# Shaping a nanobody against Smar_0527

An arginine stands in a loop at one end of this site, offering a positive charge and a long side chain to pack against. It belongs to the target, the UPF0235 protein Smar_0527 from Thermoprotei, and the binder is a 114-residue nanobody. All structures and outcomes here come from comparing computed models, and none is measured.

Target sequence: MSENNEVINKILKILQESKDGVIIPIYVKPNSDRDALVLEGDELVFYTTEIPEKGRANAALIRFLSKKVGLPHSKIDIIYGARTRSKKILVRDIDTEKLAEKLTEIISSQ

Starting nanobody: QVQLVESGGGLVQAGGSLRLSCAASGSRFRYYEVGWYRQAPGKQRELVAAIDYFENTEYADSVKGRFTLSRDNAKNTVYLQMNSLKPEDTAVYYCNVLSYGEYWGQGTQVTVSS

A model of the two together, with the target as the first chain:
Amino acid sequence: MSENNEVINKILKILQESKDGVIIPIYVKPNSDRDALVLEGDELVFYTTEIPEKGRANAALIRFLSKKVGLPHSKIDIIYGARTRSKKILVRDIDTEKLAEKLTEIISSQ
Amino acid sequence: QVQLVESGGGLVQAGGSLRLSCAASGSRFRYYEVGWYRQAPGKQRELVAAIDYFENTEYADSVKGRFTLSRDNAKNTVYLQMNSLKPEDTAVYYCNVLSYGEYWGQGTQVTVSS
Repeated sequence: MSENNEVINKILKILQESKDGVIIPIYVKPNSDRDALVLEGDELVFYTTEIPEKGRANAALIRFLSKKVGLPHSKIDIIYGARTRSKKILVRDIDTEKLAEKLTEIISSQ
Repeated sequence: QVQLVESGGGLVQAGGSLRLSCAASGSRFRYYEVGWYRQAPGKQRELVAAIDYFENTEYADSVKGRFTLSRDNAKNTVYLQMNSLKPEDTAVYYCNVLSYGEYWGQGTQVTVSS
């Protein structure tokens, strides 16, 4: 319970509010042994089994967030860093606190 | 699915200018990081310029100072202003969304004569 409060507070500091939705800065590590979202220090890191070519890791990230947050793909877009590991993801139709709760649940359940 | 249509290519003399347009359908275009690529015969397709959601721009060294990328989200369009054109700029130019890798349109031909 106190660990989840610490996790959600870190996530709230990571998330960025914008006029169009909530922005998630995420670092992506492809070629991993599983798909997982992890809080490493003060960074959100997405591990994926996909290779870093032809948008495959990007697609895996969007699919993962869509499934786990419970929003359709059309509400989740990579707005920065499409060709790099450091990315920013825009998530629409969800407020910052609710998204932070969802991300905390994802991290805790893995 | 985003449909992208390139236009504005043509034949121009060296030192001239062209403005390319990348028009999209769909309300999500304004969120995408968009790039202009070019491919000359027998060469690999290369990224020439990119603009992100925040309107930050990046350019290949070969075009810096000559090409300017901008976006008009109200028109769902990205523009590549090409000035001081050189014969080496001759290529088919394509626009694409950087986060989705694989689909390419027909492009627009730019031919720069000496």

Numbering runs sequentially along each chain rather than following an antibody scheme. Each mutant is made from, and compared with, the parent sequence, meaning the best design so far. Substitutions are always in the binder, and target residues are marked as such.

## Across the three binding loops

How do Y32F, F54I, L98F and G101H together affect predicted binding?

Result: It becomes far less favourable. In CDR2, F54 rests on target I23, I79 and K88, whereas I54 finds no steady contact. In CDR3, F98 extends the contact with target R83 to K54, G55 and A82. Positions 32 and 101 stay marginal. Losing the ring at 54 may be the cost, though it is not isolated.

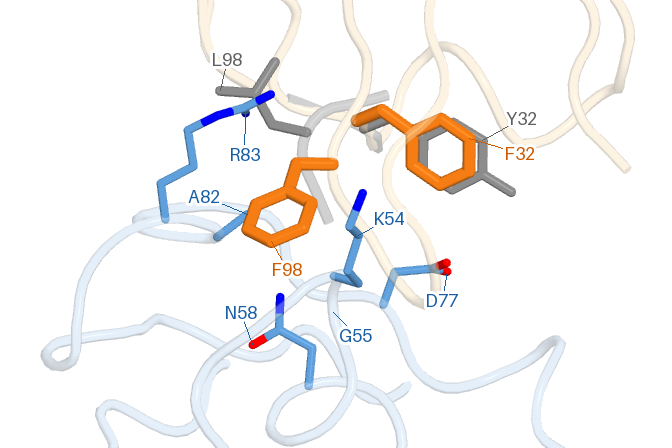
L98F and Y32F near target K54, G55, D77, A82 and R83, with old side chains gray, new ones orange and target residues blue. Each close-up shows one of several predicted models, with close polar atoms joined by dashes; some don't hold up in repeat predictions, and the text doesn't count them.

Were the binder to carry F54Q and L98E, how would it fare?

Result: Likely far worse than the parent sequence. E98 forms a salt bridge with target R83, but polar Q54 gives up the packing of F54. An attractive new charge pair does not guarantee a better interface.

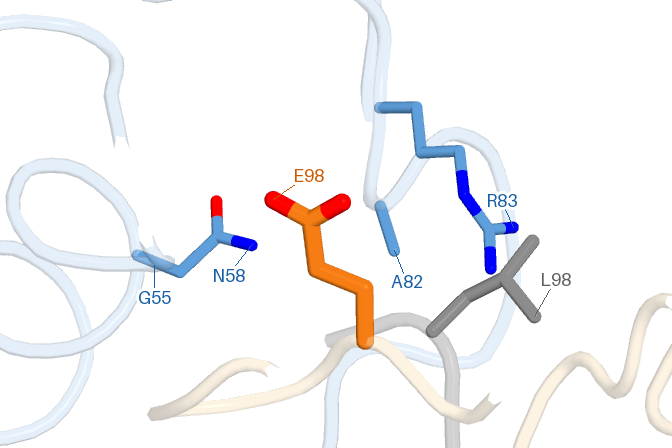
L98E beside target G55, N58, A82 and R83.

Is the mutant with R28K and F54E an upgrade or a downgrade?

Result: A large predicted downgrade. In CDR1, K28 keeps the arginine's salt bridge to target D77 and its hydrogen bond to the S74 backbone, but no longer packs on S74. E54 trades nonpolar packing for a salt bridge with target K88. Either loss could matter.

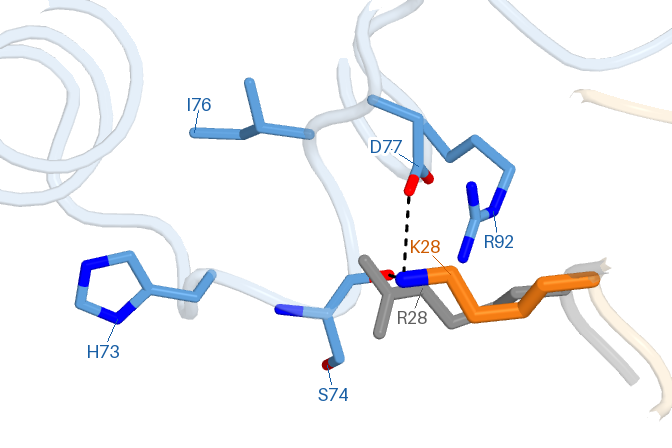
R28K beside target S74, D77 and R92.

## CDR3 and CDR1 along the target strands

What does S99Q do to predicted binding?

Result: It becomes more favourable. Position 99 keeps its backbone hydrogen bond to target N58, while the longer glutamine also packs on target I78 and hydrogen-bonds to its backbone. Reaching this strand probably explains the gain. S99Q joins the parent sequence.

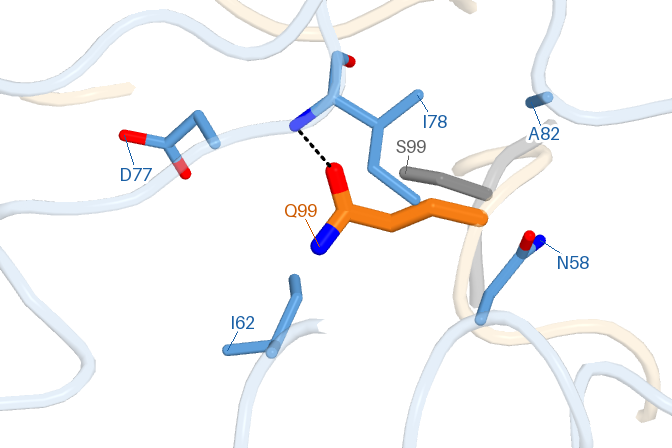
S99Q beside target N58 and I78.

How would the binder fare with Y32W?

Result: Likely on par with the parent sequence, which is kept. Y32 only grazes target D77, while tryptophan hydrogen-bonds to it. Elsewhere, binder E33 and Y53 lose hydrogen bonds to the backbone of target G81 and I79, perhaps cancelling the benefit.

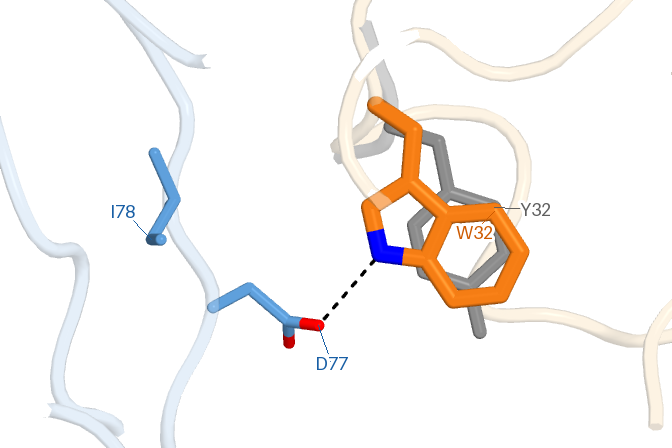
Y32W beside target D77 and I78.

Should Y100V count as an upgrade or a downgrade?

Result: A large downgrade in the prediction. Y100 merely brushes target K54 and G55, and V100 has no steady contact. Binder Y53 also loses its backbone bond to target I79. These small changes do not explain so large a drop.

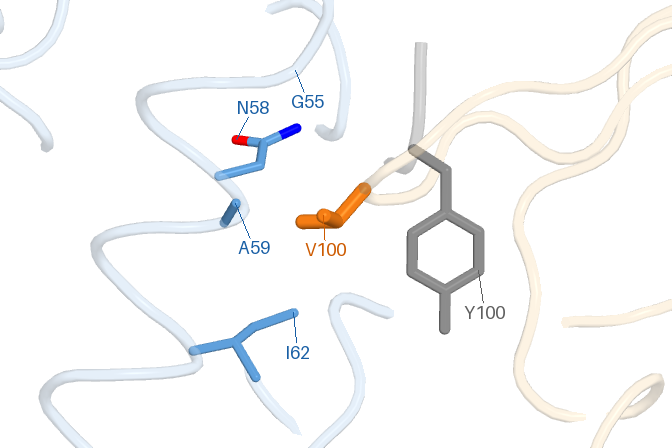
Y100V near target G55, N58, A59 and I62.

How does Y31F affect predicted binding?

Result: It is essentially unaffected, and Y31 stays. Both rings lie against target D20, D77, L90 and R92, suggesting that the ring does the work and the hydroxyl adds little.

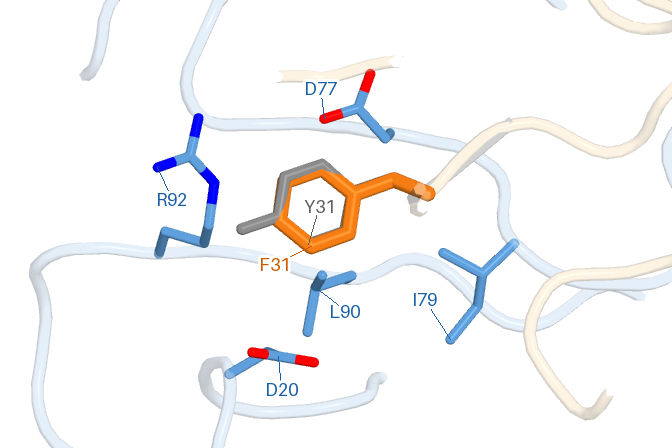
Y31F among target D20, D77, L90 and R92.

## CDR2 and the outer contacts

Were the binder to carry F54E alone, how would it fare?

Result: Likely worse than the parent sequence. F54 here packs on target I79 and K88, while E54 holds no steady contact. This isolates position 54 and suggests that a short, charged side chain suits this largely nonpolar patch poorly.

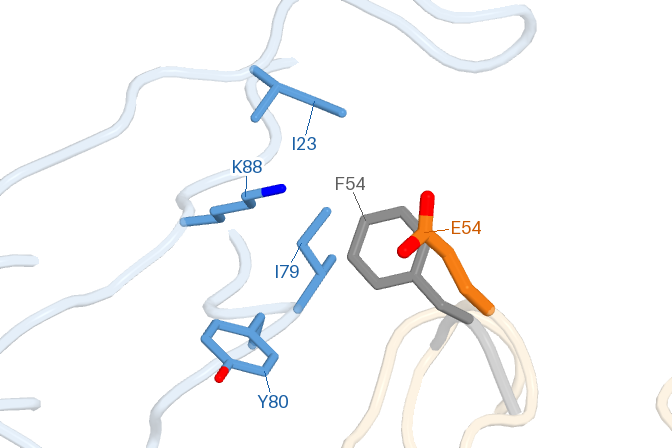
F54E near target I23, I79 and K88.

Where does the mutant with F54R, L98E, Q99S and G101R stand against the parent sequence?

Result: It is a large predicted downgrade. The model cannot place it with confidence, so its contacts are unknown. It removes the ring that meets target I79 and the glutamine that reaches target I78, and adds three charges, so no single cause can be assigned.

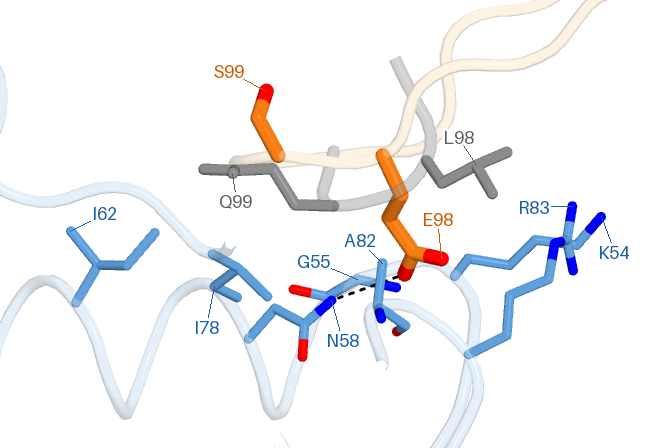
Q99S and L98E near target N58, I78, A82 and R83.

What happens to predicted binding with Y31F and Y100V together?

Result: It falls sharply. F31 keeps all the packing partners of Y31, while V100 again loses the light touch on target K54 and G55. The single mutants point to Y100V as the cause.

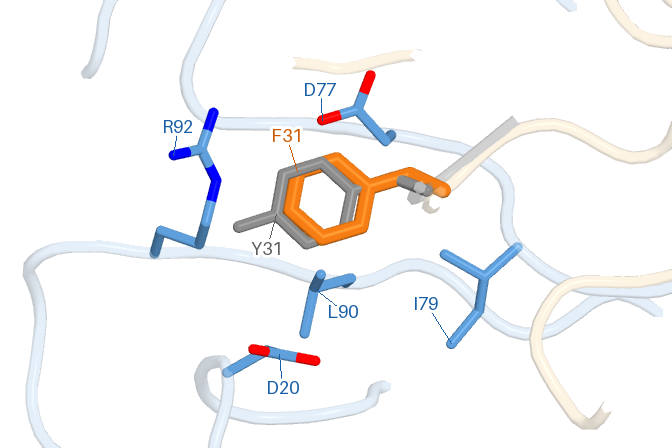
Y31F among target D20, D77, L90 and R92.

## CDR3 beside the helix and the arginine loop

How would the binder fare with Y100V and G101Q?

Result: Likely better than the parent sequence. V100 now packs on A59 and I62 of the target helix, a good match for a small nonpolar side chain, and binder N96 gains a hydrogen bond to target R83. Q101, like the glycine, only skims target K54. Since Y100V alone does badly, glutamine may help by reshaping the loop. Both substitutions are carried forward.

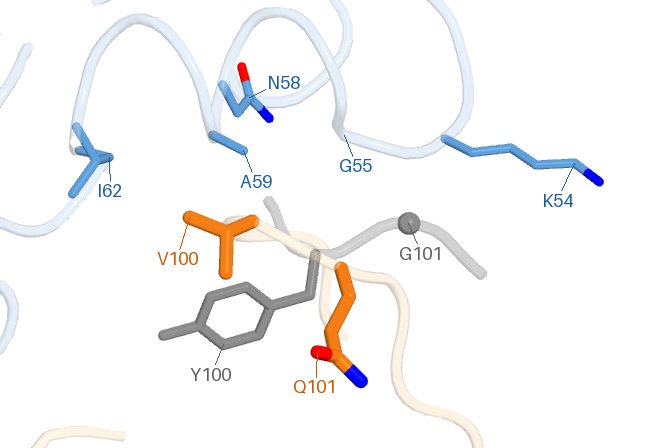
Y100V and G101Q near target K54, A59 and I62.

Do Y32W, D52E, L98F and E102D amount to an upgrade or a downgrade?

Result: A predicted upgrade. W32 adds a hydrogen bond to its packing on target D77. The longer E52 packs on target Y80, which D52 hardly reaches. F98 covers target G55 as well as A82 and R83, and D102 preserves the salt bridge to R83. The gain may be shared, and all four enter the parent sequence.

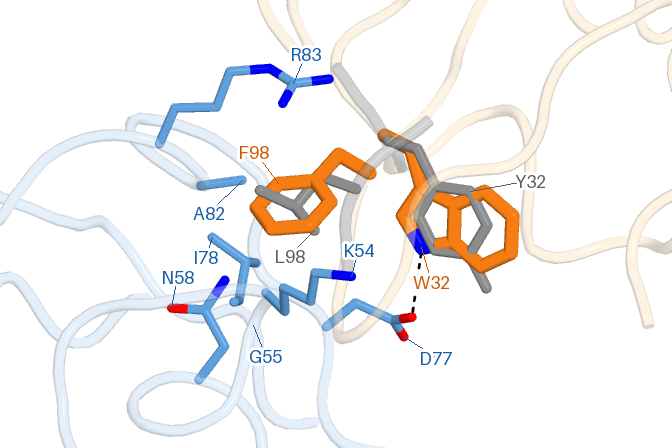
L98F and Y32W near target G55, D77, A82 and R83.

## The acidic patches and their neighbours

How do R30A and F54Y affect predicted binding?

Result: It barely moves, and the parent sequence stands. A30 gives up a salt bridge with target D20 but also escapes the like charge of target K19, so the effects may offset. Y54 packs on target I23 just as F54 does, consistent with either ring serving there.

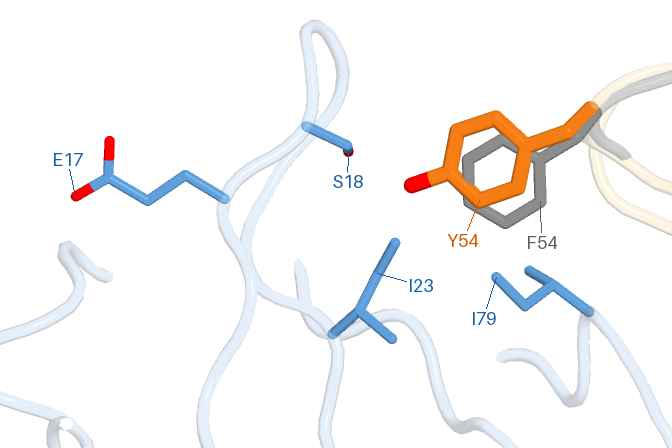
F54Y near target S18, I23 and I79.

Were the binder to carry R30N, Y31I, Y53V and F98L, how would it fare?

Result: Likely far worse, with no reliable binding pose. In the parent sequence, R30, Y31 and Y53 all meet target D20, Y53 also lies on target I79, and F98 covers the arginine loop. Removing three rings at once plausibly strips away too much packing.

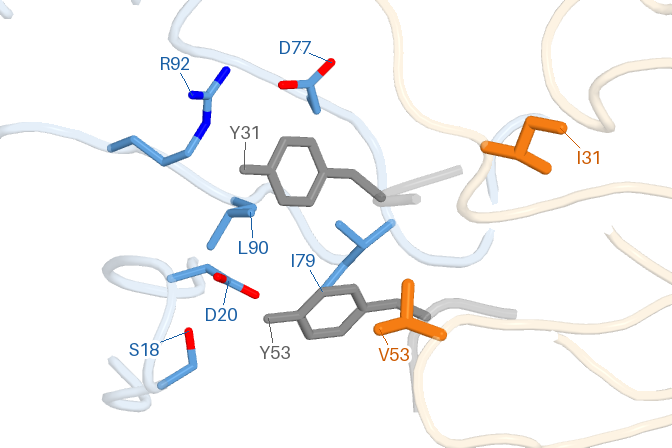
Y31I and Y53V, laid onto the earlier design's pose, near target D20, D77, I79 and L90.

Is the mutant with F54R and F98E a step up or a step down?

Result: A predicted step down. E98 keeps its packing, pairs with target R83 and hydrogen-bonds to target N58 and the G55 backbone. R54, however, leaves target I23, bonds to target Q16 and sits near the like charge of target K88. Every E98 mutant also lacks the ring at 54, so the glutamate's own effect is unresolved.

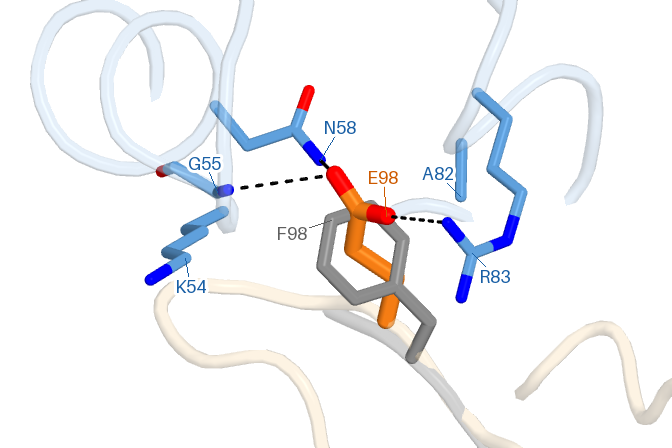
F98E beside target G55, N58, A82 and R83.

What do R28N, W32I, Y53N and Q99I do to predicted binding?

Result: It drops steeply, and the model finds no convincing pose. The replaced side chains supply bonds to target D77, D20 and the backbone around S74 and I78. Isoleucine cannot make side-chain hydrogen bonds and asparagine has less reach, so several anchors probably go together.

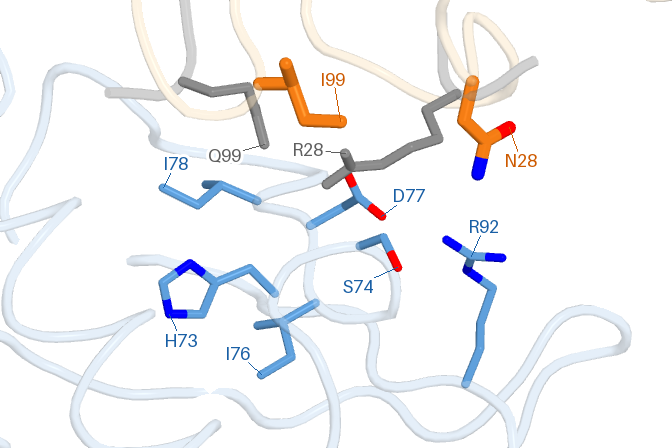
R28N and Q99I, laid onto the earlier design's pose, near target S74, D77 and I78.

How would the binder fare with R30Y and W32Y?

Result: Likely worse than the parent sequence. Y30 replaces the salt bridge to target D20 with packing there and hydrogen bonds to target K19 and D20. Y32 contacts target D77 much as W32 does. Binder R28 loses its bonds to the backbone of target H73 and I76, which may account for the decline.

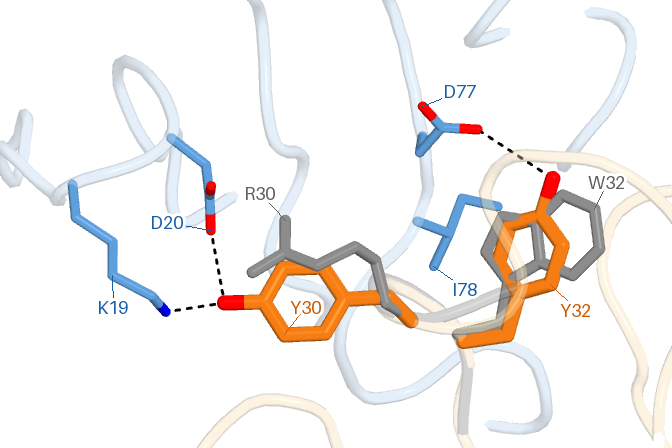
R30Y and W32Y near target K19, D20 and D77.

Should Y31S with D102G be considered an upgrade or a downgrade?

Result: A large predicted downgrade. S31 still touches target D77 and hydrogen-bonds to target R92, but no longer covers target D20 or L90. G102 loses the salt bridge to target R83, and binder N96 loses its bond there too. Both ends of the interface suffer, so the blame cannot be divided.

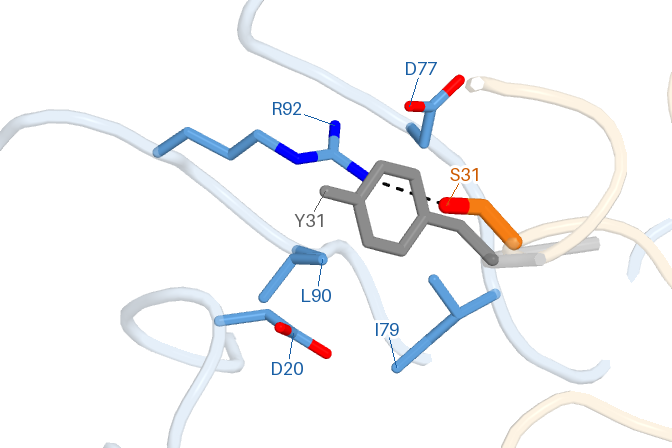
Y31S among target D20, D77, L90 and R92.

## What this target wants from a binder

The best design carries Y32W, D52E, L98F, S99Q, Y100V, G101Q and E102D. It is predicted to bind far better than the start, with a confidently modelled interface.

Final nanobody: QVQLVESGGGLVQAGGSLRLSCAASGSRFRYWEVGWYRQAPGKQRELVAAIEYFENTEYADSVKGRFTLSRDNAKNTVYLQMNSLKPEDTAVYYCNVFQVQDYWGQGTQVTVSS

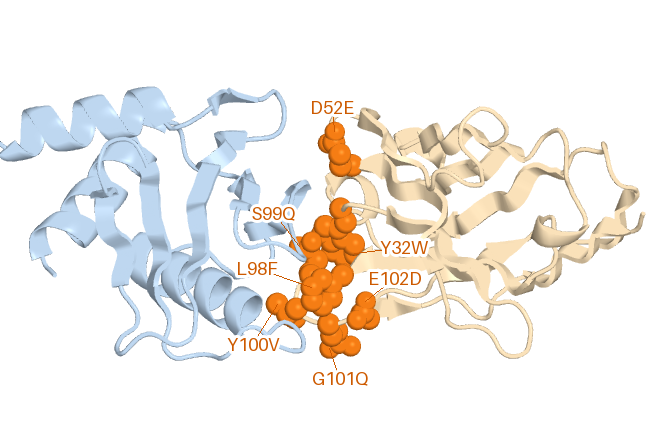
The final complex, with the target pale blue, the binder pale orange and side chains that differ from the start as orange spheres.

Along the target strands, the predictions favor aromatic rings in the binder: tyrosine or phenylalanine at 31 over L90, Y53 against D20 and I79, and either ring at 54 against I23. Target D77 is met by binder R28 and W32, though tryptophan alone brings no clear gain.

In CDR3, they favor glutamine at 99 to reach target I78, the one gain traced to a lone substitution. Valine at 100 suits the helix when Q101 accompanies it. Around target R83, the best design combines packing from F98, a hydrogen bond from N96 and an acid at 102, although none is tested separately.

The predictions argue against non-aromatic residues at 54, Y100V with glycine at 101, and removing several rings or polar anchors at once. A new salt bridge or hydrogen bond does not rescue any modelled mutant that gives up the ring at 31 or 54.